The binder covered a surface of helices, strands and loops on a 4'-phosphopantetheinyl transferase family protein from Lactiplantibacillus, where arginines and lysines lay among hydrophobic and acidic side chains. All structures and binding outcomes described here were computed, and none was measured.

Target sequence: MTVKVRWQRVAAQSPRQLKRVQHQTGCQLLTTLAQTEVAYHRLGQPYLPRYPQLGVSVSHSATLVVVVLADQAVGVDVEHQRSVDWTRYRRAFTAVEWAYLVQQADDQRADLAWRLWTAKEAVLKLQGRGLTRSPRRVQVTLPELTWAVDGQRRYQLSRLELPGHYVGTLAREV

Starting minibinder, 69 residues: MKLVFRLRYRMDGRNYAFEIRERDGDYEYVIYDDDDPDNVIEGPESASNSWWEYQSPLDHEVLDMEFFD

Backbone model:
């Protein structure tokens, strides 16, 4: 897969303004990267009407905005790594994933949880589903996190190289 | 109208709910005060233009997260 990744930092005076700036920056970066009209599906998934074979995806977290352009359908998710009570998110994980997660040492468990979450979200974004489909339905292969499945659909996962304490996953359907 | 996703979260000492709903084959979202649900904070609006704002529920102190598929 040929992929272009571009990211930019953003800042704002308030949390709501930050969300607006993230969105505006994502749209600008994507239009600049794609060099063509960008349209949006009903759940906000971007696509290129003039080049339907190409894939685009946008993700942002905290002060980072990431856009992706690829030669096939693609999804991306990025997250600022921070302290989270993952037991409140247990419904997002399969029983196998959760059992493996709770077996890890504390620092490794947190990193794995973020990687699992971004992997599932990247797949759901590729599907154009977002949060309308439970992340539990996306089964990530462990311990490598290189593959995911959702029913009969299979995905290859790649880890993004990002600054600071950010984790990100790129998904393509195979 | 069908409820698709609900996130309950806490911000600035108050409890909120974010919902995604399906209406006539399209999606909308709404944010309301979870302690006073008639107090709508934002929406209903088409999710197609604002869906990205809640791409990561991990940006909030999550109290509960529900999927209705």
């Amino acid at each position: 897969m040929t992929v272009k990744v571009r990211w930019q930092r953003v800042a704002a005076q308030s949390p709501r303004q930050l969300k607006r700036v993230q969105h505006q920056t994502g749209c600008q970066l994507l239009t600049t990267l794609a060099q063509t009209e960008v349209a949006y599906h009903r759940l906000g998934q971007p696509y290129l009407p003039r080049y339907p074979q190409l894939g685009v995806s946008v993700s942002h977290s905290a002060t980072l905005v990431v856009v992706v352009l690829a030669d096939q359908a693609v999804g991306v998710d990025v997250e600022h790594q921070r302290s989270v009570d993952w037991t409140r998110y247990r419904r997002a994980f399969t029983a196998v994933e959760w059992a493996y997660l709770v077996q890890q040492a504390d620092d490794q468990r947190a990193d794995l949880a973020w990687r699992l979450w971004t992997a599932k979200e990247a797949v759901l974004k590729l599907q154009g589903r977002g949060l309308t489909r439970s992340p539990r339905r996306v089964q990530v292969t462990l311990p490598e996190l290189t593959w995911a499945v959702d029913g009969q659909r299979r995905y290859q996962l790649s880890r993004l190289e990002l600054p600071g304490h950010y984790v990100g996953t790129l998904a393509r359907e195979v | 109208m069908k409820l698709v996703f609900r996130l309950r979260y806490r911000m600035d000492g108050r409890n909120y709910a974010f919902e995604i709903r399906e209406r006539d084959g399209d999606y909308e979202y709404v944010i309301y005060d979870d302690d006073d649900p008639d107090n709508v904070i934002e929406g209903p609006e088409s999710a197609s233009n604002s869906w990205w704002e809640y791409q990561s529920p991990l940006d909030h102190e999550v109290l509960d997260m529900e999927f209705f598929d």

The binder's helix initially reached target Lys19, Trp117 and Lys125, and its fourth strand ran past target Tyr89 and Arg91. Several of its nonpolar side chains gathered around target Leu131. Each step mutated the running best, at first this starting design.

Step 1 put alanine in place of Phe67 and glycine in place of Asp69. The phenylalanine, on the fourth strand, had rested against target Leu131, Arg133, Ser134 and Pro135, while the terminal aspartate formed a salt bridge with target Arg137. The pair was predicted to be damaging and was dropped. The variant could not be placed reliably on the target. Loss of the ring, the charge or both may have loosened this end of the binder.

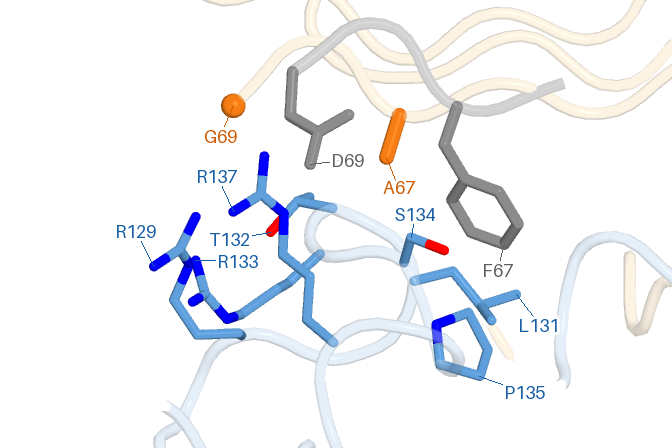
Alanine and glycine in place of Phe67 and Asp69 near target Leu131, Pro135 and Arg137, with old side chains gray, new ones orange and target residues blue. Only one of the repeated predictions is pictured each time, with dashes for its possible hydrogen bonds; only those that persist from model to model count as bonds in the text.

Step 2 introduced isoleucine in place of Gln55, a helix residue touching target Lys125, and leucine in place of Asp64, a fourth-strand residue paired with target Arg91. The result was predicted to be neutral, and the starting design stayed. Neither new side chain held a contact, and hydrogen bonds to target Glu79 and Arg91 disappeared elsewhere, suggesting that these polar interactions contributed little.

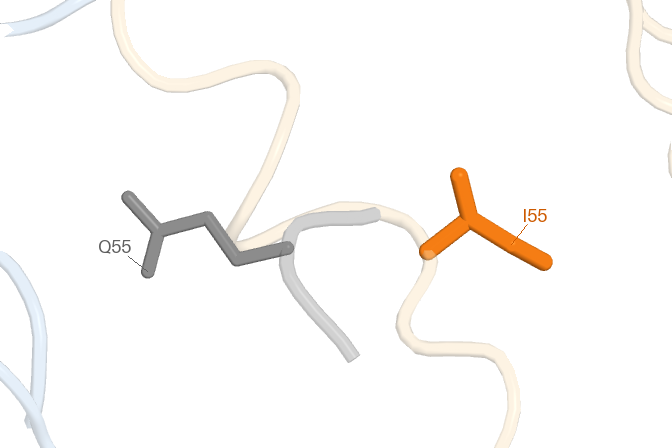
Isoleucine in place of Gln55, with the old binder laid onto the new pose and no target residue near enough to draw.

Step 3 tested glutamine in place of Trp51, which had reached from the helix to target Leu43 and Leu131 and hydrogen-bonded to the Leu43 backbone. The mutation was predicted to be tolerated, without gain, and was not kept. Glutamine lay against target His23 instead, which may have offset the missing ring.

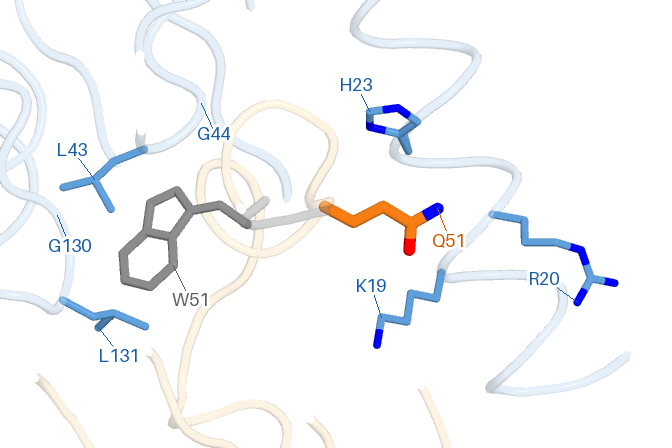
Glutamine in place of Trp51, with target His23, Leu43 and Leu131.

In step 4, tryptophan stood in place of Leu63, a fourth-strand residue that only grazed target Arg88. By the model, the variant was about as likely to bind, so the running best was unchanged. The larger ring found no lasting partner, probably because this position offered little access to the target.

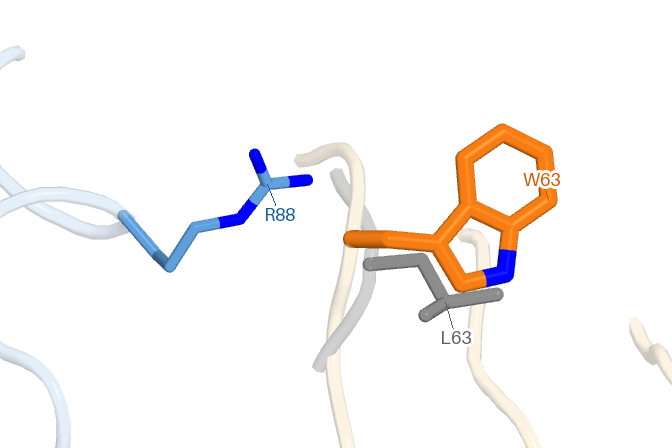
Tryptophan in place of Leu63, near target Arg88.

Step 5 put leucine in place of Met65, on the same strand. Methionine had leaned on target Tyr89, with its backbone hydrogen-bonded to target Arg91. A large predicted gain made this variant the running best. Leucine preserved both interactions and also reached target Trp117, although binder Pro57 lost its contact with that ring. The branched, less flexible side chain plausibly fitted the aromatic patch more snugly.

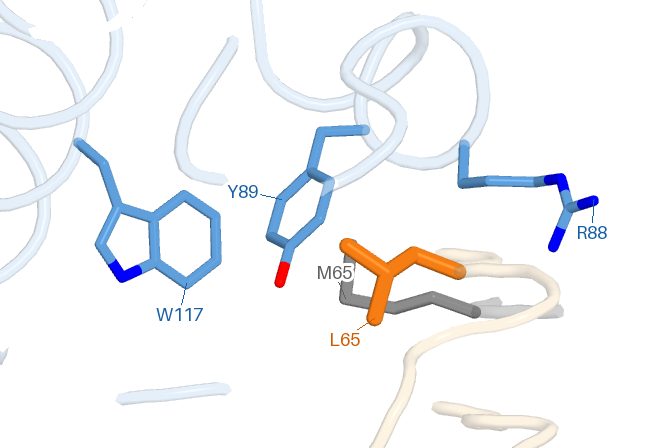
Leucine in place of Met65, beside target Arg88, Tyr89 and Trp117.

Step 6 tried valine in place of the new Leu65, which touched target Tyr89 and Trp117. This was computed to be strongly unfavorable, and leucine was retained. Valine kept the Tyr89 contact and the backbone bond to target Arg91 but, being shorter, missed Trp117. Of the three side chains tried here, only leucine engaged that ring, a likely source of its advantage.

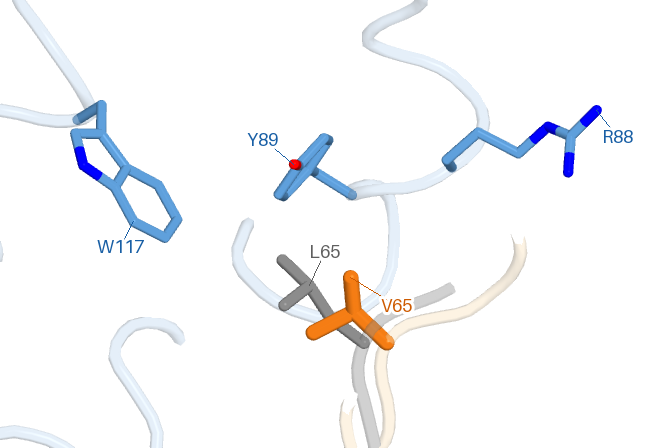
Valine in place of Leu65, beside target Arg88, Tyr89 and Trp117.

Step 7 combined serine in place of Tyr54 with tyrosine in place of Leu63. Tyr54, on the helix, had lain against target Lys19 and His23, whereas Leu63 brushed target Arg88. The combination was predicted to be highly deleterious and was discarded. Serine touched only Lys19, and the new tyrosine made no stable contact. Since position 63 had accepted tryptophan, removal of the ring at 54 seemed the likelier cause, though it was not tested alone.

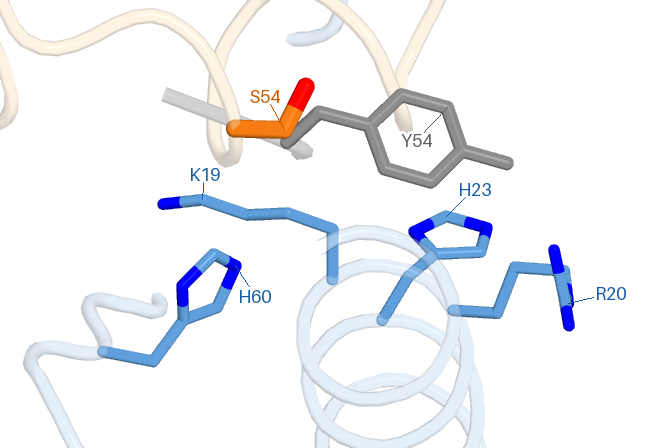
Serine in place of Tyr54, with target Lys19, His23 and His60.

Step 8 placed methionine in place of His60, a binder loop residue with no consistent partner, and alanine in place of Asp69. The aspartate had contacted target Arg133, hydrogen-bonded to target Ser134 and formed a salt bridge with target Arg137. The predicted loss was large, and neither mutation was kept. Methionine scarcely reached target Tyr89, and alanine only skimmed the region around Arg137. Losing the terminal polar interactions was a plausible cause, but the methionine could have contributed.

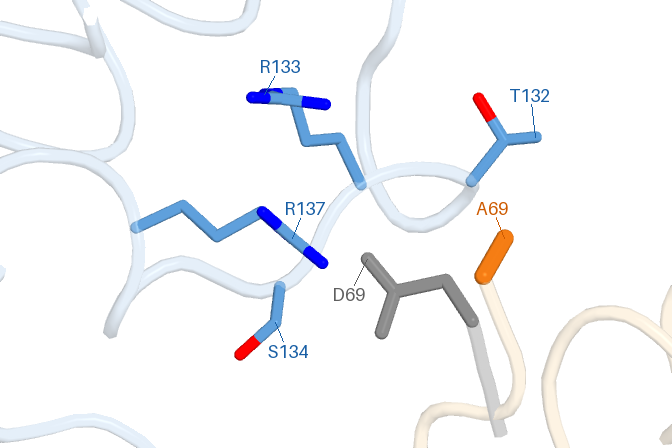
Alanine in place of Asp69, near target Arg133, Ser134 and Arg137.

Step 9 introduced alanine in place of Ser50 and glutamate in place of Gln55. Neither helix residue held a persistent contact in the running best. The pair was predicted to be beneficial and was carried forward. Alanine lightly touched target Leu43, while glutamate formed a salt bridge with target Lys125 and hydrogen bonds to target Ser59 and the target His60 backbone. These bonds may have outweighed repulsion from nearby target Asp77, and alanine may have steadied the helix; the effects were not separated.

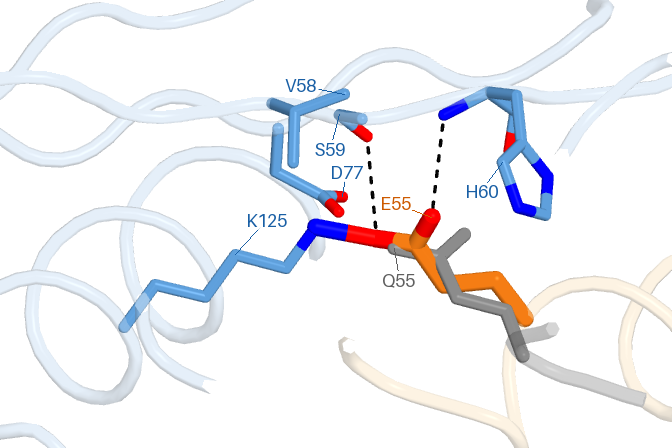
Glutamate in place of Gln55, among target Ser59, His60, Asp77 and Lys125.

Step 10 put glutamine in place of Phe5 and arginine in place of Tyr54. Phe5, on the first strand, had rested on target Leu131, and Tyr54 by now lay against target Gly130 and Leu131 and hydrogen-bonded to target Glu121. The variant was much less likely to bind, by the model, and was set aside. Glutamine hardly met Leu131, arginine merely grazed target Lys19, and the binder shifted. Stripping aromatic cover from Leu131 probably unsettled the interface.

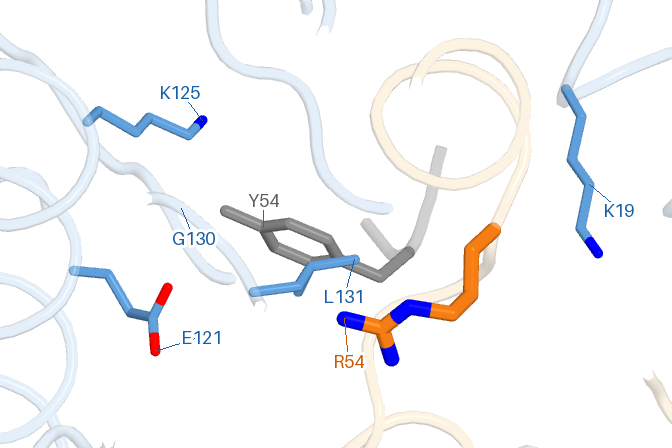
Arginine in place of Tyr54, with target Lys19, Glu121 and Leu131.

Step 11 again used arginine in place of Tyr54, the partner of target Glu121 and Leu131, now with alanine in place of Asp34, a loop residue without stable target contact. This was computed to be unfavorable and was not adopted. Alanine found no partner, arginine again brushed target Lys19, and the pose moved once more. The repeated shift pointed to the shared mutation at position 54.

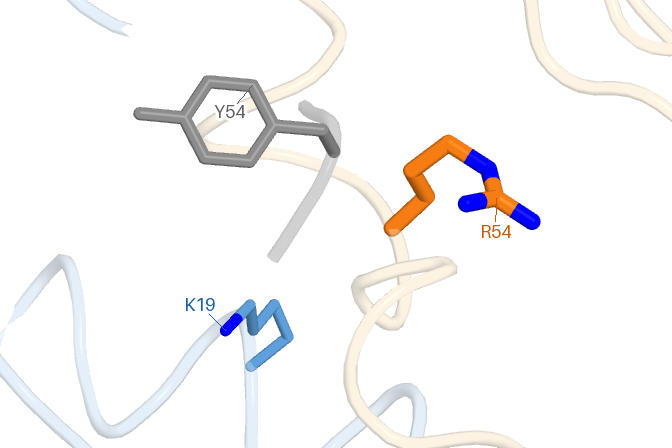
Arginine in place of Tyr54 near target Lys19, with the old binder laid onto the new pose.

Step 12 tested glutamine in place of both Phe5 and Trp51. Phe5 touched target Leu131, and Trp51 now sat among target His23, Cys27, Tyr40, Gly44 and Val58. The mutations were predicted to be severely damaging and were rejected. No dependable pose emerged. Glutamine at 51 had been tolerated in the starting design, so the loss may have reflected the tryptophan's new surroundings, the removal of Phe5, or both.

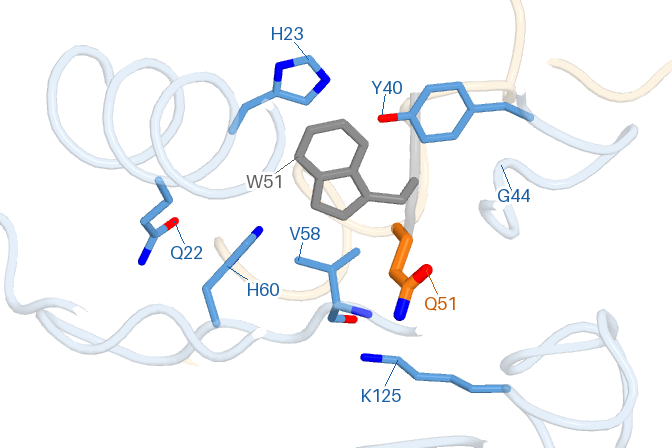
Glutamine in place of Trp51 near target His23, Tyr40 and Val58, with the variant laid onto the earlier design's pose.

Step 13 put alanine in place of both Asp34, in a loop, and Pro57, in the helix. Neither was in regular contact with the target. The change was predicted to be advantageous and became the running best. The alanines made no firm contacts either, but binder Phe18 and Ile20 settled on target Leu131, and binder Asp26 paired with target Arg42. Any benefit was apparently indirect. Replacing proline may have regularized the helix, although neither mutation was tried alone.

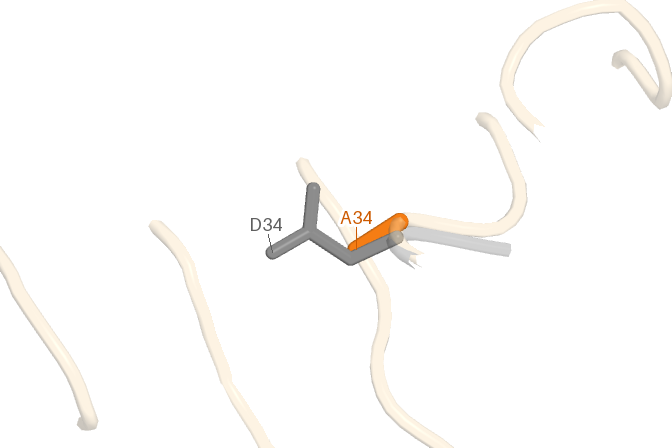
Alanine in place of Asp34, with no target residue close enough to draw.

Step 14 changed the helix, with glutamate in place of Ala47 and tyrosine in place of Glu53. Ala47 had lightly touched target Arg42, Leu43 and Gly44, and Glu53 had formed a salt bridge with target Lys19. A predicted loss left the running best as it was. The new glutamate paired with Arg42, while tyrosine lay against Lys19 without a matching charge. Binder Trp52 also lost its hydrogen bond to target His23 and its contact with target Tyr40. The new interactions seemingly failed to repay those given up.

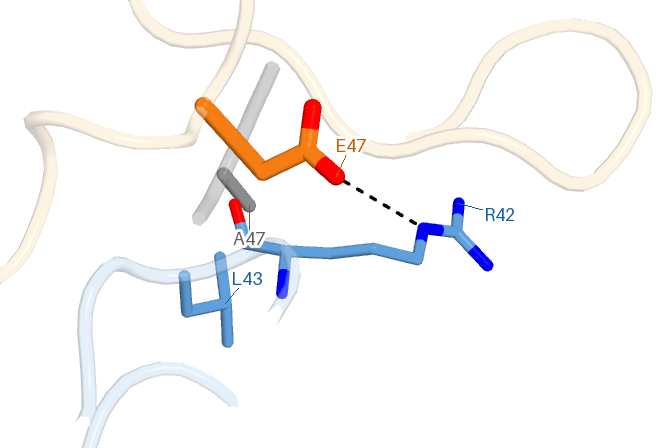
Glutamate in place of Ala47, beside target Arg42 and Leu43.

Step 15 tried methionine in place of Phe5, which rested on target Leu131, and isoleucine in place of Asp64, which paired with target Arg91. The outcome was predicted to be neutral, and neither was retained. Methionine only just reached Leu131, and isoleucine had no lasting contact. As in step 2, the salt bridge appeared dispensable. Position 5 may have needed nonpolar character more than a ring.

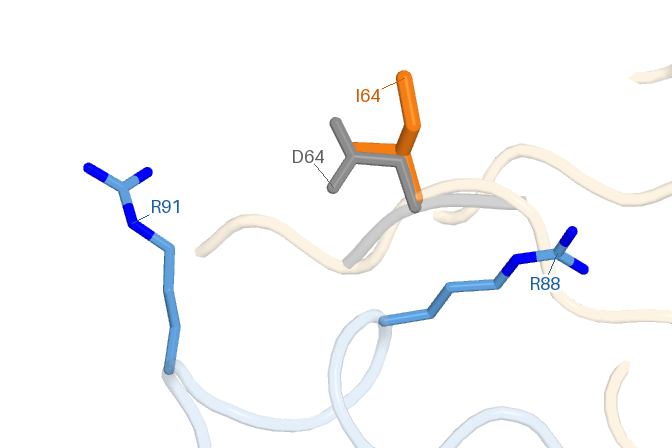
Isoleucine in place of Asp64, near target Arg88 and Arg91.

Step 16 put tryptophan in place of Glu61 and glutamate in place of Val62, on the fourth strand. Glu61 had formed a salt bridge with target Arg88, while Val62 touched target Tyr89 and bonded to Arg88 through its backbone. The pair was computed to be very unfavorable and was dropped. Tryptophan nestled among target Trp86, Tyr89, Trp114 and Trp117, but the new glutamate made only glancing contacts, and binder Trp51 and Trp52 lost some packing. Disrupting the existing interactions presumably cost more than the added aromatic contact returned.

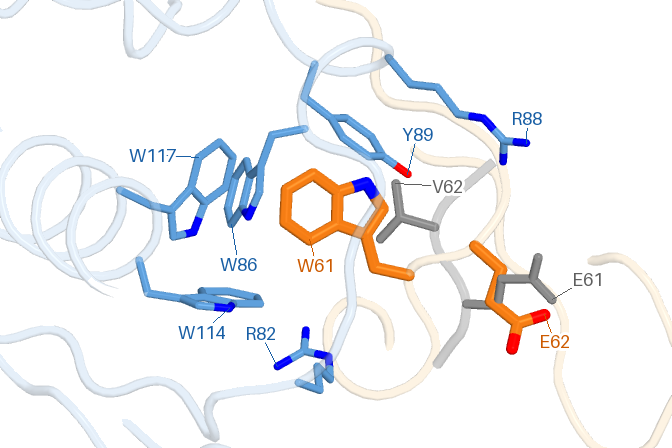
Tryptophan and glutamate in place of Glu61 and Val62, with target Trp86, Arg88, Tyr89, Trp114 and Trp117.

Step 17 introduced glutamate in place of Asp26, the third-strand partner of target Arg42, and tryptophan in place of Phe67, which lay on target Arg91, Ser134 and Pro135. The pair was predicted to be tolerated but did not displace the running best. Glutamate lost the salt bridge, while tryptophan kept the old contacts and added target Ala92. The effects may have been small or may have cancelled.

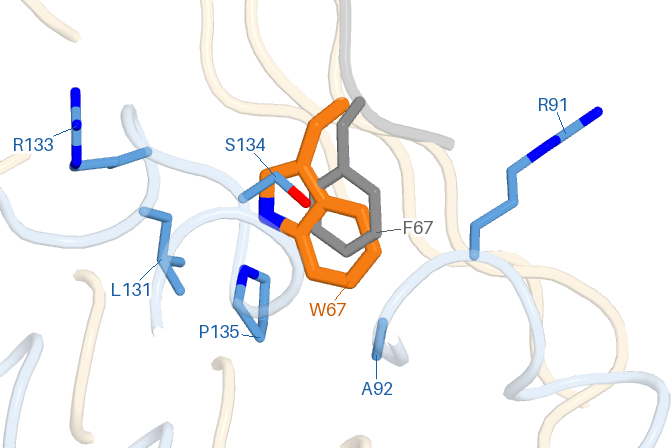
Tryptophan in place of Phe67, among target Arg91, Ala92, Ser134 and Pro135.

The best design overall came from step 13 and was, by the model, far more likely to bind than the start. It carried leucine in place of Met65, glutamate in place of Gln55, and alanine in place of Asp34, Ser50 and Pro57.

Final sequence: MKLVFRLRYRMDGRNYAFEIRERDGDYEYVIYDADDPDNVIEGPESASNAWWEYESALDHEVLDLEFFD

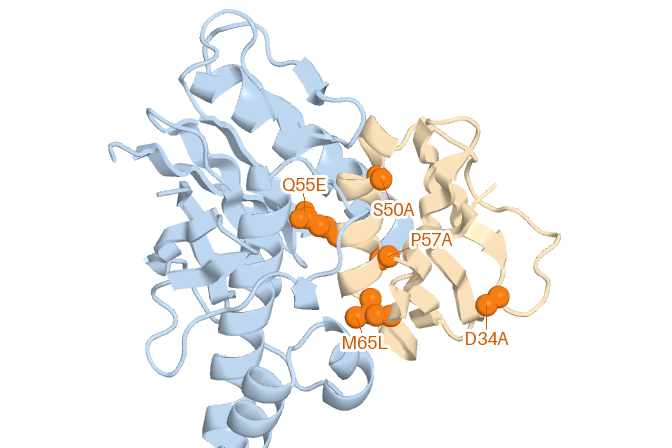
The whole final complex, with the target pale blue, the binder pale orange and side chains that differ from the start as orange spheres.

Against this target, the predictions most clearly favored leucine at binder position 65, reaching both target Tyr89 and Trp117. Evidence from paired mutations supported tyrosine at 54 against target Glu121 and Leu131, glutamate at 55 facing target Lys125 and Ser59, and helix-friendly alanines at 50 and 57. It also favored a nonpolar residue at 5, tryptophan at 51 in the later designs, an aromatic ring at 67, and acidic residues at 53 and 69 for target Lys19 and Arg137. Binder Glu61 and Val62 were best left beside target Arg88 and Tyr89, whereas positions 63 and 64 appeared permissive. The predictions argued against shortening residue 65, replacing the rings near target Leu131 with polar side chains in the later designs, trimming the terminal aspartate, or adding bulk at the expense of established salt bridges.